Researcher: The target is a SmpA/OmlA family protein from Pseudomonadota, with this sequence: MKLKISAAIILASTTLSGCIPFYSGYSEANMYAPGGALADKGTGSPLLASATEESVNTMFPKGTSKAVVMQQLGTPMSSSTSSNGTSSQVYTYSFTSYQRKVVQSQTVVMQYDKANLLTRVDFSTSKSTW

The starting design is a 72-residue minibinder: SDDFDPPLRALGRMFASQKRRGLSDAGLRRSWQLQARVIKESIRAVRDPDLKRALRRLHRRLGDAYLEVLNA

Modelled complex:
């Protein structure tokens, strides 16, 4: 097993190949693997898979530069710049398991001042089961 | 009703949450495209033909959930 794995498992999984797996068929182990149901080759940021409000605030304290955030999380799902030069970025990670009947998404909104330094981090999660 | 209506509604709720949190229209389209890709990958990986068929129907209808949120 190799390749990129989602954030909850990814830090451990780049060394261990996944801690909380989801199978792309019926197997939970393949959720984060290439070709799996939650393969992170799209716009999602895999570090957010295991993120909590606490871990995001610890990882990205106020004053962190936009460049550092982008180095860690990659390209944001969306970004905007206000007329006064402040800016924001939205990062997401989502997974869906049809076997477990769940869809979950983590969303982080990063807000920056005119100097591109982080002033606020908003973390949220949504989870729907069926 | 079909068994795939609940997962379609769950995906719709995810899109709605992302839009509420400030995801742009382009970002929401990218989120939709990611989910479409995930479903297509799942169709290829799943061996159960009934689940495969249900996933194909879900893939066809995913755009409805996305458009409902986009146009809300």
């Amino acid at each position: 097993m190799k390749l990129k794995i989602s954030a909850a498992i990814i830090l451990a999984s780049t060394t261990l190949s996944g801690c909380i797996p989801f199978y792309s068929g019926y197997s939970e182990a393949n959720m984060y693997a290439p070709g799996g149901a939650l393969a992170d080759k799209g716009t999602g940021s895999p570090l957010l898979a295991s993120a909590t409000e606490e871990s995001v605030n610890t990882m990205f304290p106020k004053g962190t530069s936009k460049a550092v955030v982008m180095q860690q999380l990659g390209t944001p799902m969306s970004s905007s710049t206000s007329s006064n030069g402040t800016s924001s970025q939205v990062y997401t990670y989502s997974f869906t398991s049809y076997q477990r009947k769940v869809v979950q998404s983590q969303t982080v909104v990063m807000q920056y001042d005119k100097a591109n330094l982080l002033t606020r981090v908003d973390f949220s999660t949504s989870k729907s089961t069926w | 009703s079909d068994d795939f209506d609940p997962p379609l509604r769950a995906l719709g709720r995810m899109f709605a949450s992302q839009k509420r949190r400030g995801l742009s229209d382009a970002g929401l389209r990218r989120s939709w495209q990611l989910q479409a890709r995930v479903i297509k990958e799942s169709i290829r990986a799943v061996r159960d033909p009934d689940l495969k068929r249900a996933l194909r129907r879900l893939h066809r209808r995913l755009g409805d959930a996305y458009l409902e949120v986009l146009n809300a």

Modeller: Every structure and effect here comes from a computer prediction, with nothing measured in the lab.

Researcher: What does R30F/L51V do to the binder?

Modeller: It is predicted to bind far worse. R30, in helix 2, rests against target M77, while L51 in helix 3 has no steady partner. The mutant cannot be placed reliably, so neither mutation can be singled out.

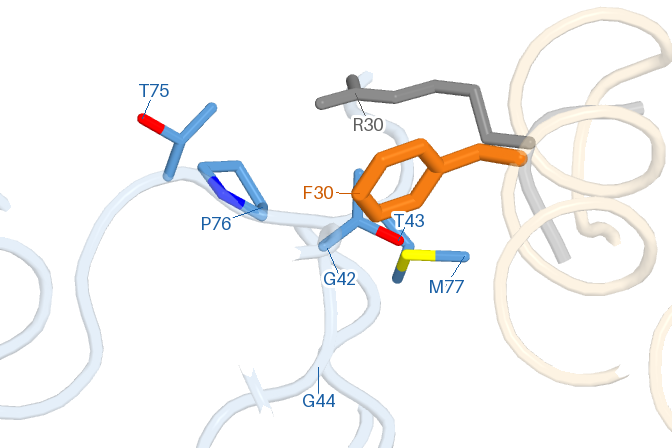
R30F overlaid on the parent pose near target T43 and M77, with the old side chain gray, the new one orange and target residues blue. Throughout, dashed lines are the polar contacts of just the one model drawn; only those that persist from model to model count as bonds in the text.

Researcher: And A10L/A45G?

Modeller: The calculation strongly disfavors it. A10 in helix 1 sits against target W130, and A45 in helix 2 against target S24. No dependable complex emerges; leucine may crowd the tryptophan, or glycine may loosen its helix.

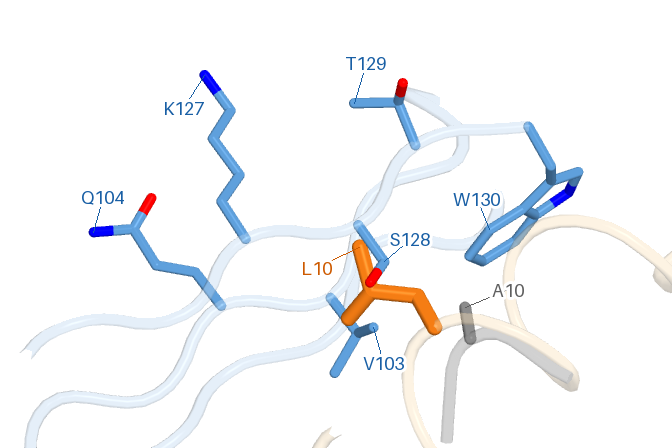
A10L overlaid on the parent pose, near target V103 and W130.

Researcher: How does M14S/E41T fare?

Modeller: It is a much poorer predicted binder, with an uncertain placement. Binder E41 has no regular contact, but M14 in helix 1 covers target V103 and S105. A short, polar serine probably cannot replace that packing.

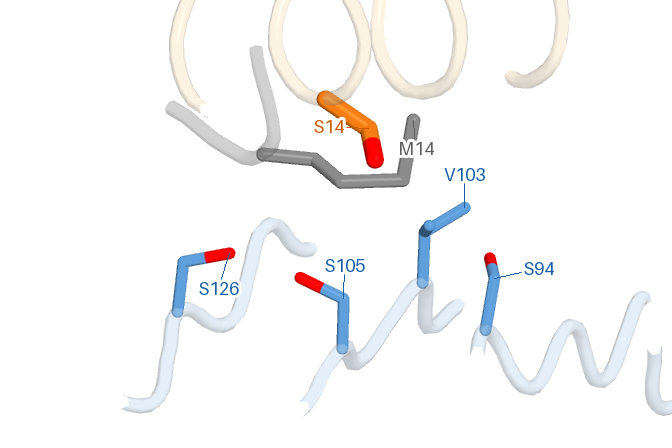
M14S beside target V103 and S105.

Researcher: What about Q18Y/Q35Y?

Modeller: By the model, it is far less likely to bind. Q18 in helix 1 hydrogen-bonds to target S105, and Q35 in helix 2 to target S94 and T96. Tyrosines may be too bulky among these small hydroxyl groups, though there is no trustworthy pose to check.

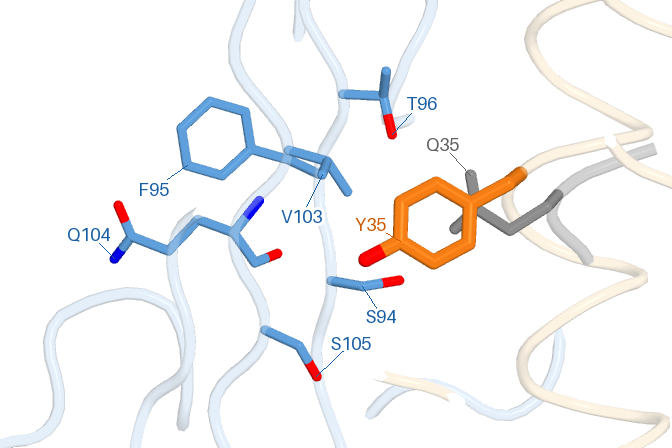
Q35Y superimposed on the parent pose, near target S94 and T96.

Researcher: And S24V/V46I, in the binder's loops?

Modeller: This mutant is predicted to bind far worse and finds no clear position. Binder S24 bonds to target S78 through its backbone, which valine could also do, and binder V46 has no stable contact. The contacts leave this result unexplained.

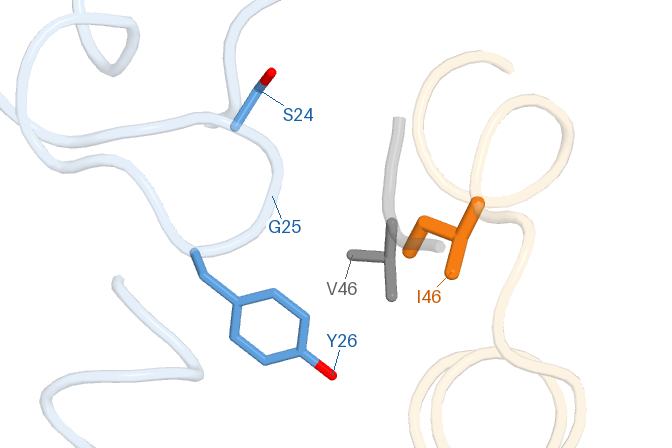
V46I overlaid on the parent pose, near target S24, G25 and Y26.

Researcher: What happens with R21A/V46A?

Modeller: It is predicted to bind far better and becomes the parent sequence. R21 in helix 1 lies against target T107 and S124, hydrogen-bonding to the latter. Alanine keeps only the T107 contact, and binder position 46 still has no partner. The binder shifts, so removing the long arginine may let it settle better, although the two mutations are not separated.

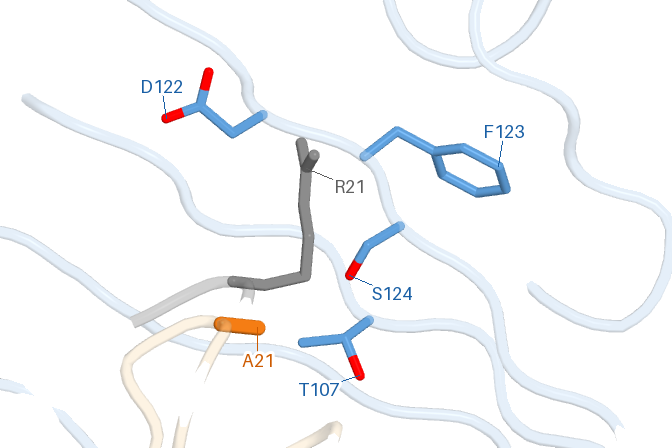
R21A beside target T107 and S124.

Researcher: On that parent, what does R13Y/R30M do?

Modeller: The calculation disfavors it. R13 in helix 1 hydrogen-bonds to target S128, whereas tyrosine only grazes S126 and S128. Binder R30 now bonds to the backbone of target M77, where methionine can only pack. The pose moves, and binder L34 also leaves M77. The lost hydrogen bonds plausibly outweigh new packing by binder R37 and V38.

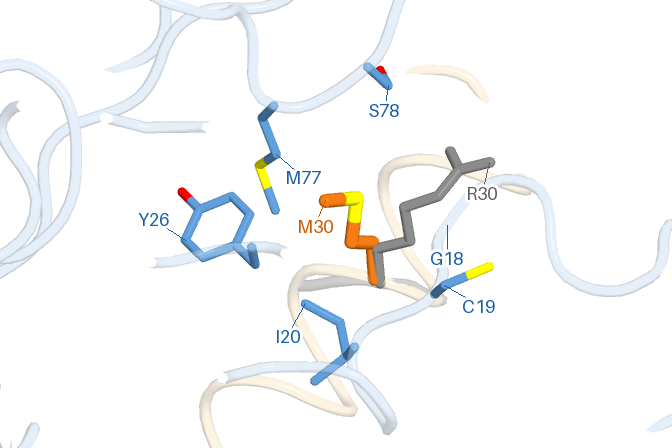
R30M near target M77 and S78, with the parent laid onto the new pose.

Researcher: And A21S/E41L?

Modeller: It is a far poorer predicted binder, with no reliable arrangement. Binder A21 contacts target T107, and binder E41 brushes target K41. Serine may suit that small packing site less well, while leucine removes a negative charge near the lysine.

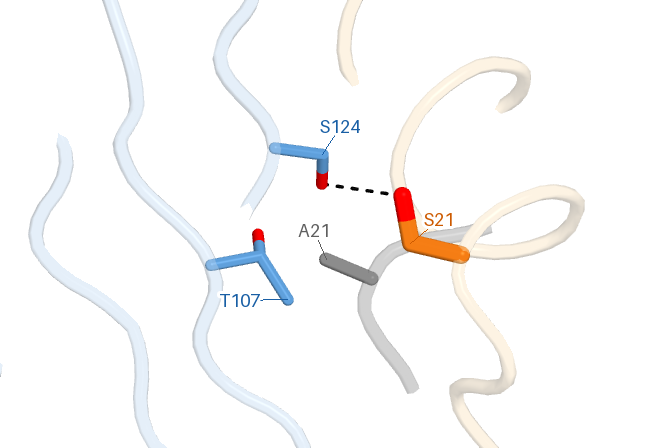
A21S beside target T107 and S124.

Researcher: What about P7W/G22L?

Modeller: The model makes it much less likely to bind and cannot settle on a placement. P7 in helix 1 meets target W130, and G22 in the binder's loop skims target V90. Tryptophan may be too large, or the loop may need glycine's backbone freedom.

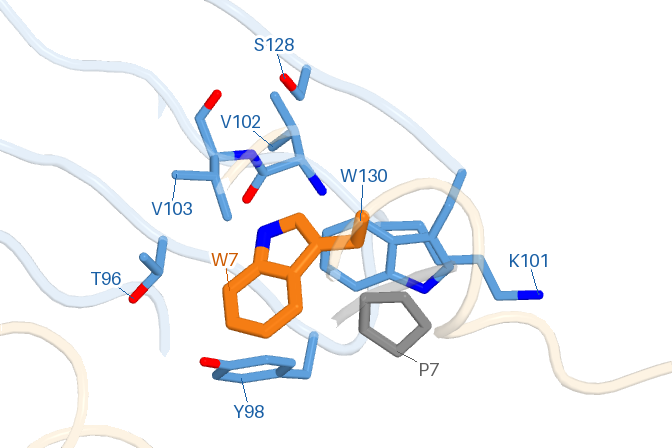
P7W overlaid on the parent pose, near target Y98, V103 and W130.

Researcher: How about S31K/I39F/E41W, all in helix 2?

Modeller: It is strongly disfavored by the calculation. Binder I39 leans on target Y98, while S31 and E41 lightly touch target M77 and K41, respectively. All three replacements are larger, so crowding is possible, but the mutant's pose is too uncertain to tell.

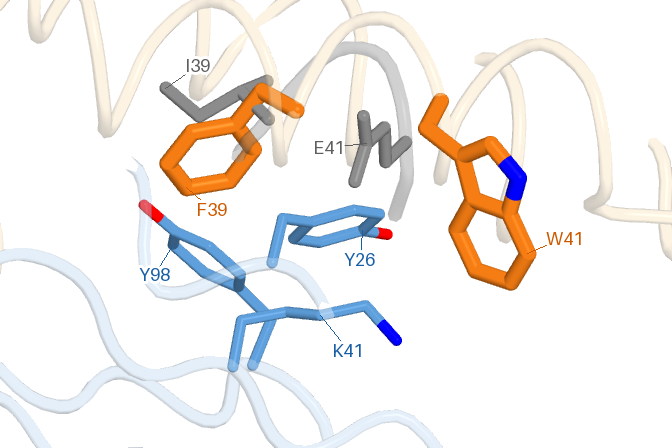
E41W and I39F superimposed on the parent pose, near target Y26, K41 and Y98.

Researcher: And P7F/V38Q?

Modeller: This is a better predicted binder, and both mutations enter the parent sequence. Where binder P7 meets only target W130, phenylalanine also reaches T96, Y98 and V103, a largely nonpolar patch suited to its ring. Q38 in helix 2 keeps valine's contact with target K41, adds T43 and hydrogen-bonds to the G42 backbone. As the pose shifts, binder F4 gains target L38 and Y98, binder Q18 bonds to target S94, and binder L55 and L58 leave Y98. Either mutation could be responsible.

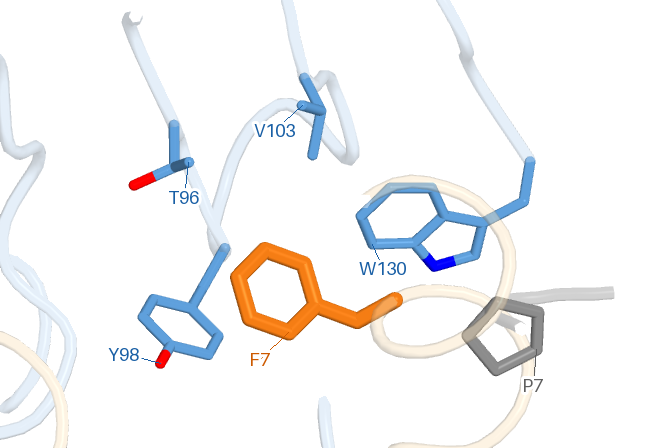
P7F among target T96, Y98, V103 and W130.

Researcher: What does F7P/R37A do?

Modeller: It is predicted to bind worse. Proline retains only target W130, and position 37 in helix 2 has no steady contact either way. The binder moves, returning L55 and L58 to target Y98 while losing its F4 packing and the bond from Q18 to target S94. Those losses may explain the decline.

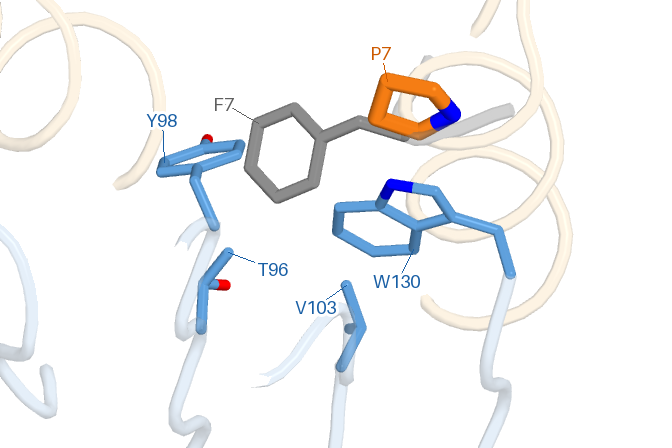
F7P beside target T96, Y98, V103 and W130.

Researcher: And F7P/R37A/Q38V?

Modeller: The calculation disfavors this one too. Binder P7 touches target Y98 and W130, A37 stays free, and V38 cannot make glutamine's bond to target G42. In the shifted pose, binder I39, L55 and L58 meet target Y98, but F4 loses its partners and binder S42 loses a bond to the backbone of target A37.

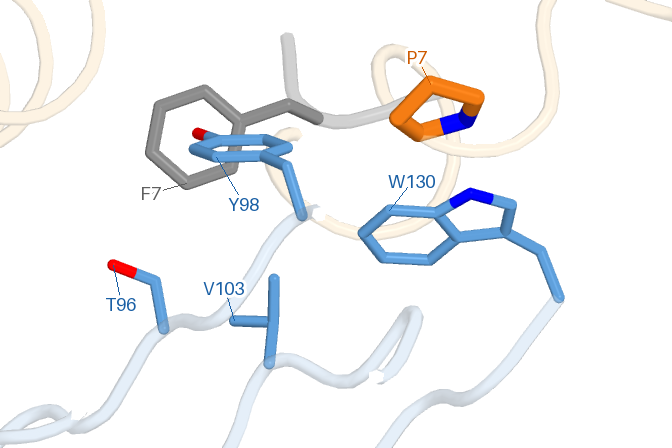
F7P with target T96, Y98, V103 and W130 nearby.

Researcher: What about D2F/Q38V?

Modeller: Predicted binding is about the same, so the parent sequence stays. D2, in the binder's opening loop, has no regular partner, whereas phenylalanine reaches target M31. Binder V38 keeps target K41 but gives up T43 and the G42 bond. A gain and a loss may be cancelling.

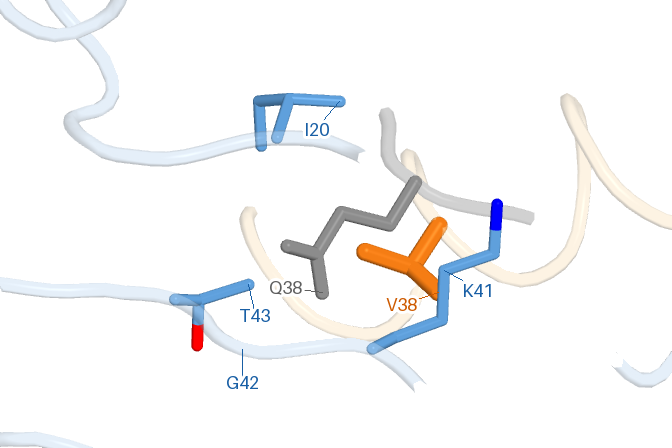
Q38V beside target K41, G42 and T43.

Researcher: How does D48I/L51W fare?

Modeller: It is far less likely to bind, by the model. The binder's loop residue D48 lies against target Y26 and E28, with hydrogen bonds to S27 and E28, and L51 in helix 3 now contacts target Y26 and L38. In the mutant the binder repositions: I48 meets target Y98 instead, and W51 has no lasting contact. Losing the hold around Y26 probably matters, and binder F4, Q18 and S42 also lose contacts.

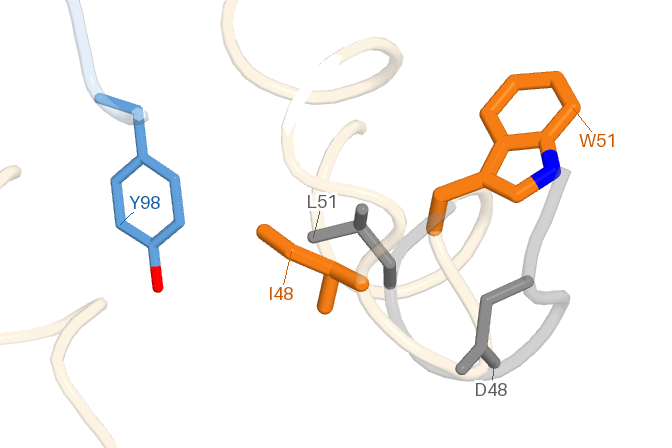
D48I and L51W with target Y98, the parent laid onto the new pose.

Researcher: And P6G/F7P?

Modeller: That makes a poorer predicted binder. P6 in helix 1 rests on target W130, which glycine hardly reaches, and P7 keeps only W130 of phenylalanine's partners. Binder F4 again loses its packing, L55 and L58 return to target Y98, and binder Q35 replaces Q18 at target S94. Thinner coverage of the aromatic patch is a likely cause.

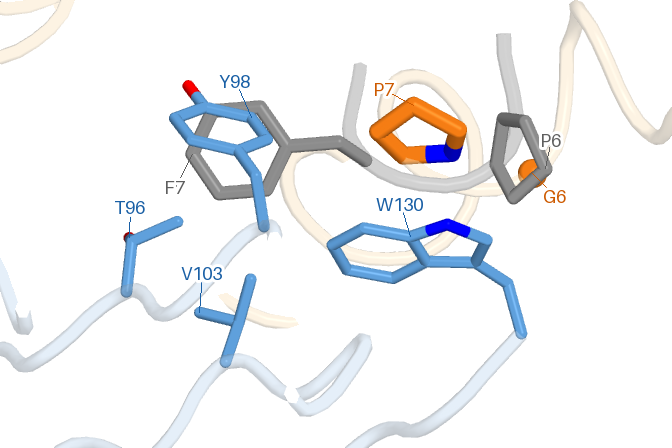
F7P and P6G near target Y98, V103 and W130.

Researcher: What happens with Q38T/S42W/D50F?

Modeller: The calculation rates it about level with the parent sequence, which is kept. Binder T38 holds only target K41. At position 42 in helix 2, serine's bonds to target A37 and K41 give way to tryptophan packing against A37, L38 and T96 and bonding to the A39 backbone. Position 50 in helix 3 touches target Y26 either way. Binder E41 gains a salt bridge to target K41, so the new contacts may simply offset the lost ones.

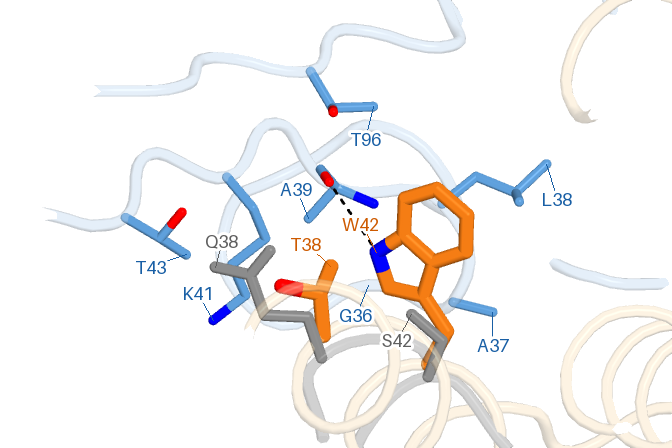
S42W and Q38T near target A37, L38, K41 and T96.

Researcher: And D2F/F7P/R37A?

Modeller: It is favored by the calculation and becomes the parent sequence. Binder F2 gains target M31, P7 keeps Y98 and W130 while giving up T96 and V103, and position 37 remains unengaged. Since F7P/R37A alone is disfavored, D2F makes the difference in this background. Its ring against methionine may anchor the opening loop, which fits binder F4 keeping its contacts this time.

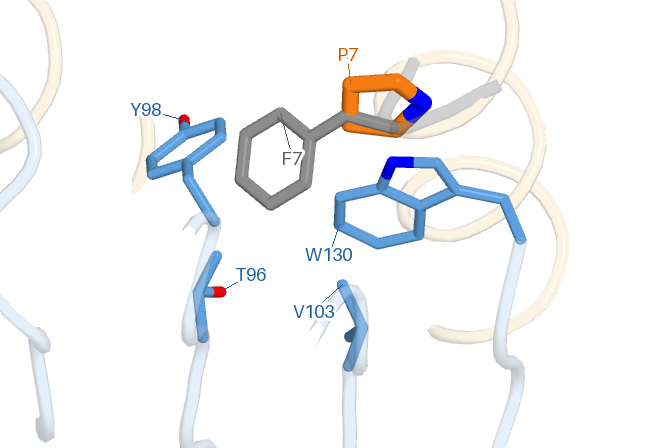
F7P near target T96, Y98, V103 and W130.

Researcher: Which design ranks highest overall?

Modeller: That one, carrying D2F/R21A/R37A/V38Q/V46A relative to the start. It is predicted to bind far better than the starting design, with a confidently modelled interface. Its sequence is: SFDFDPPLRALGRMFASQKRAGLSDAGLRRSWQLQAAQIKESIRAARDPDLKRALRRLHRRLGDAYLEVLNA

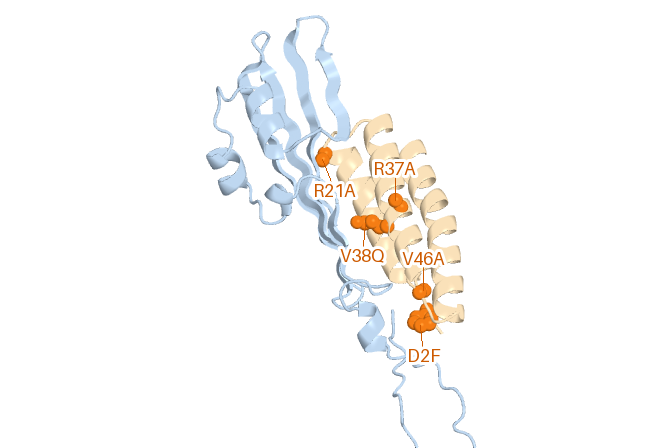
The whole final complex, with the target pale blue, the binder pale orange and side chains that differ from the start as orange spheres.

Researcher: So what does this target want from a binder?

Modeller: The predictions favor nonpolar packing bordered by hydrogen bonds. Aromatic F2 and F4 in the binder's opening loop cover target M31, L38 and Y98. Binder P6, P7, A10, L11 and M14 cover the patch around target Y98, V103 and W130, with proline at 7 favored when F2 is present and phenylalanine also fitting. Binder L23, R30 and L34 gather around target M77, and a small alanine at 21 suits target T107.

Among polar groups, the favored design has R13 bonding to target S128, Q18 to target S94 and S105, and Q38 and S42 to the target backbone, though those last two can be replaced alongside other mutations at little predicted cost.

The predictions argue against added bulk at binder positions 10, 18, 22, 35 and 39, trimming M14, nonpolar replacements for R30, and disturbing D48 and L51. Each of those warnings comes from combined mutations, so the blame on any single position remains an inference.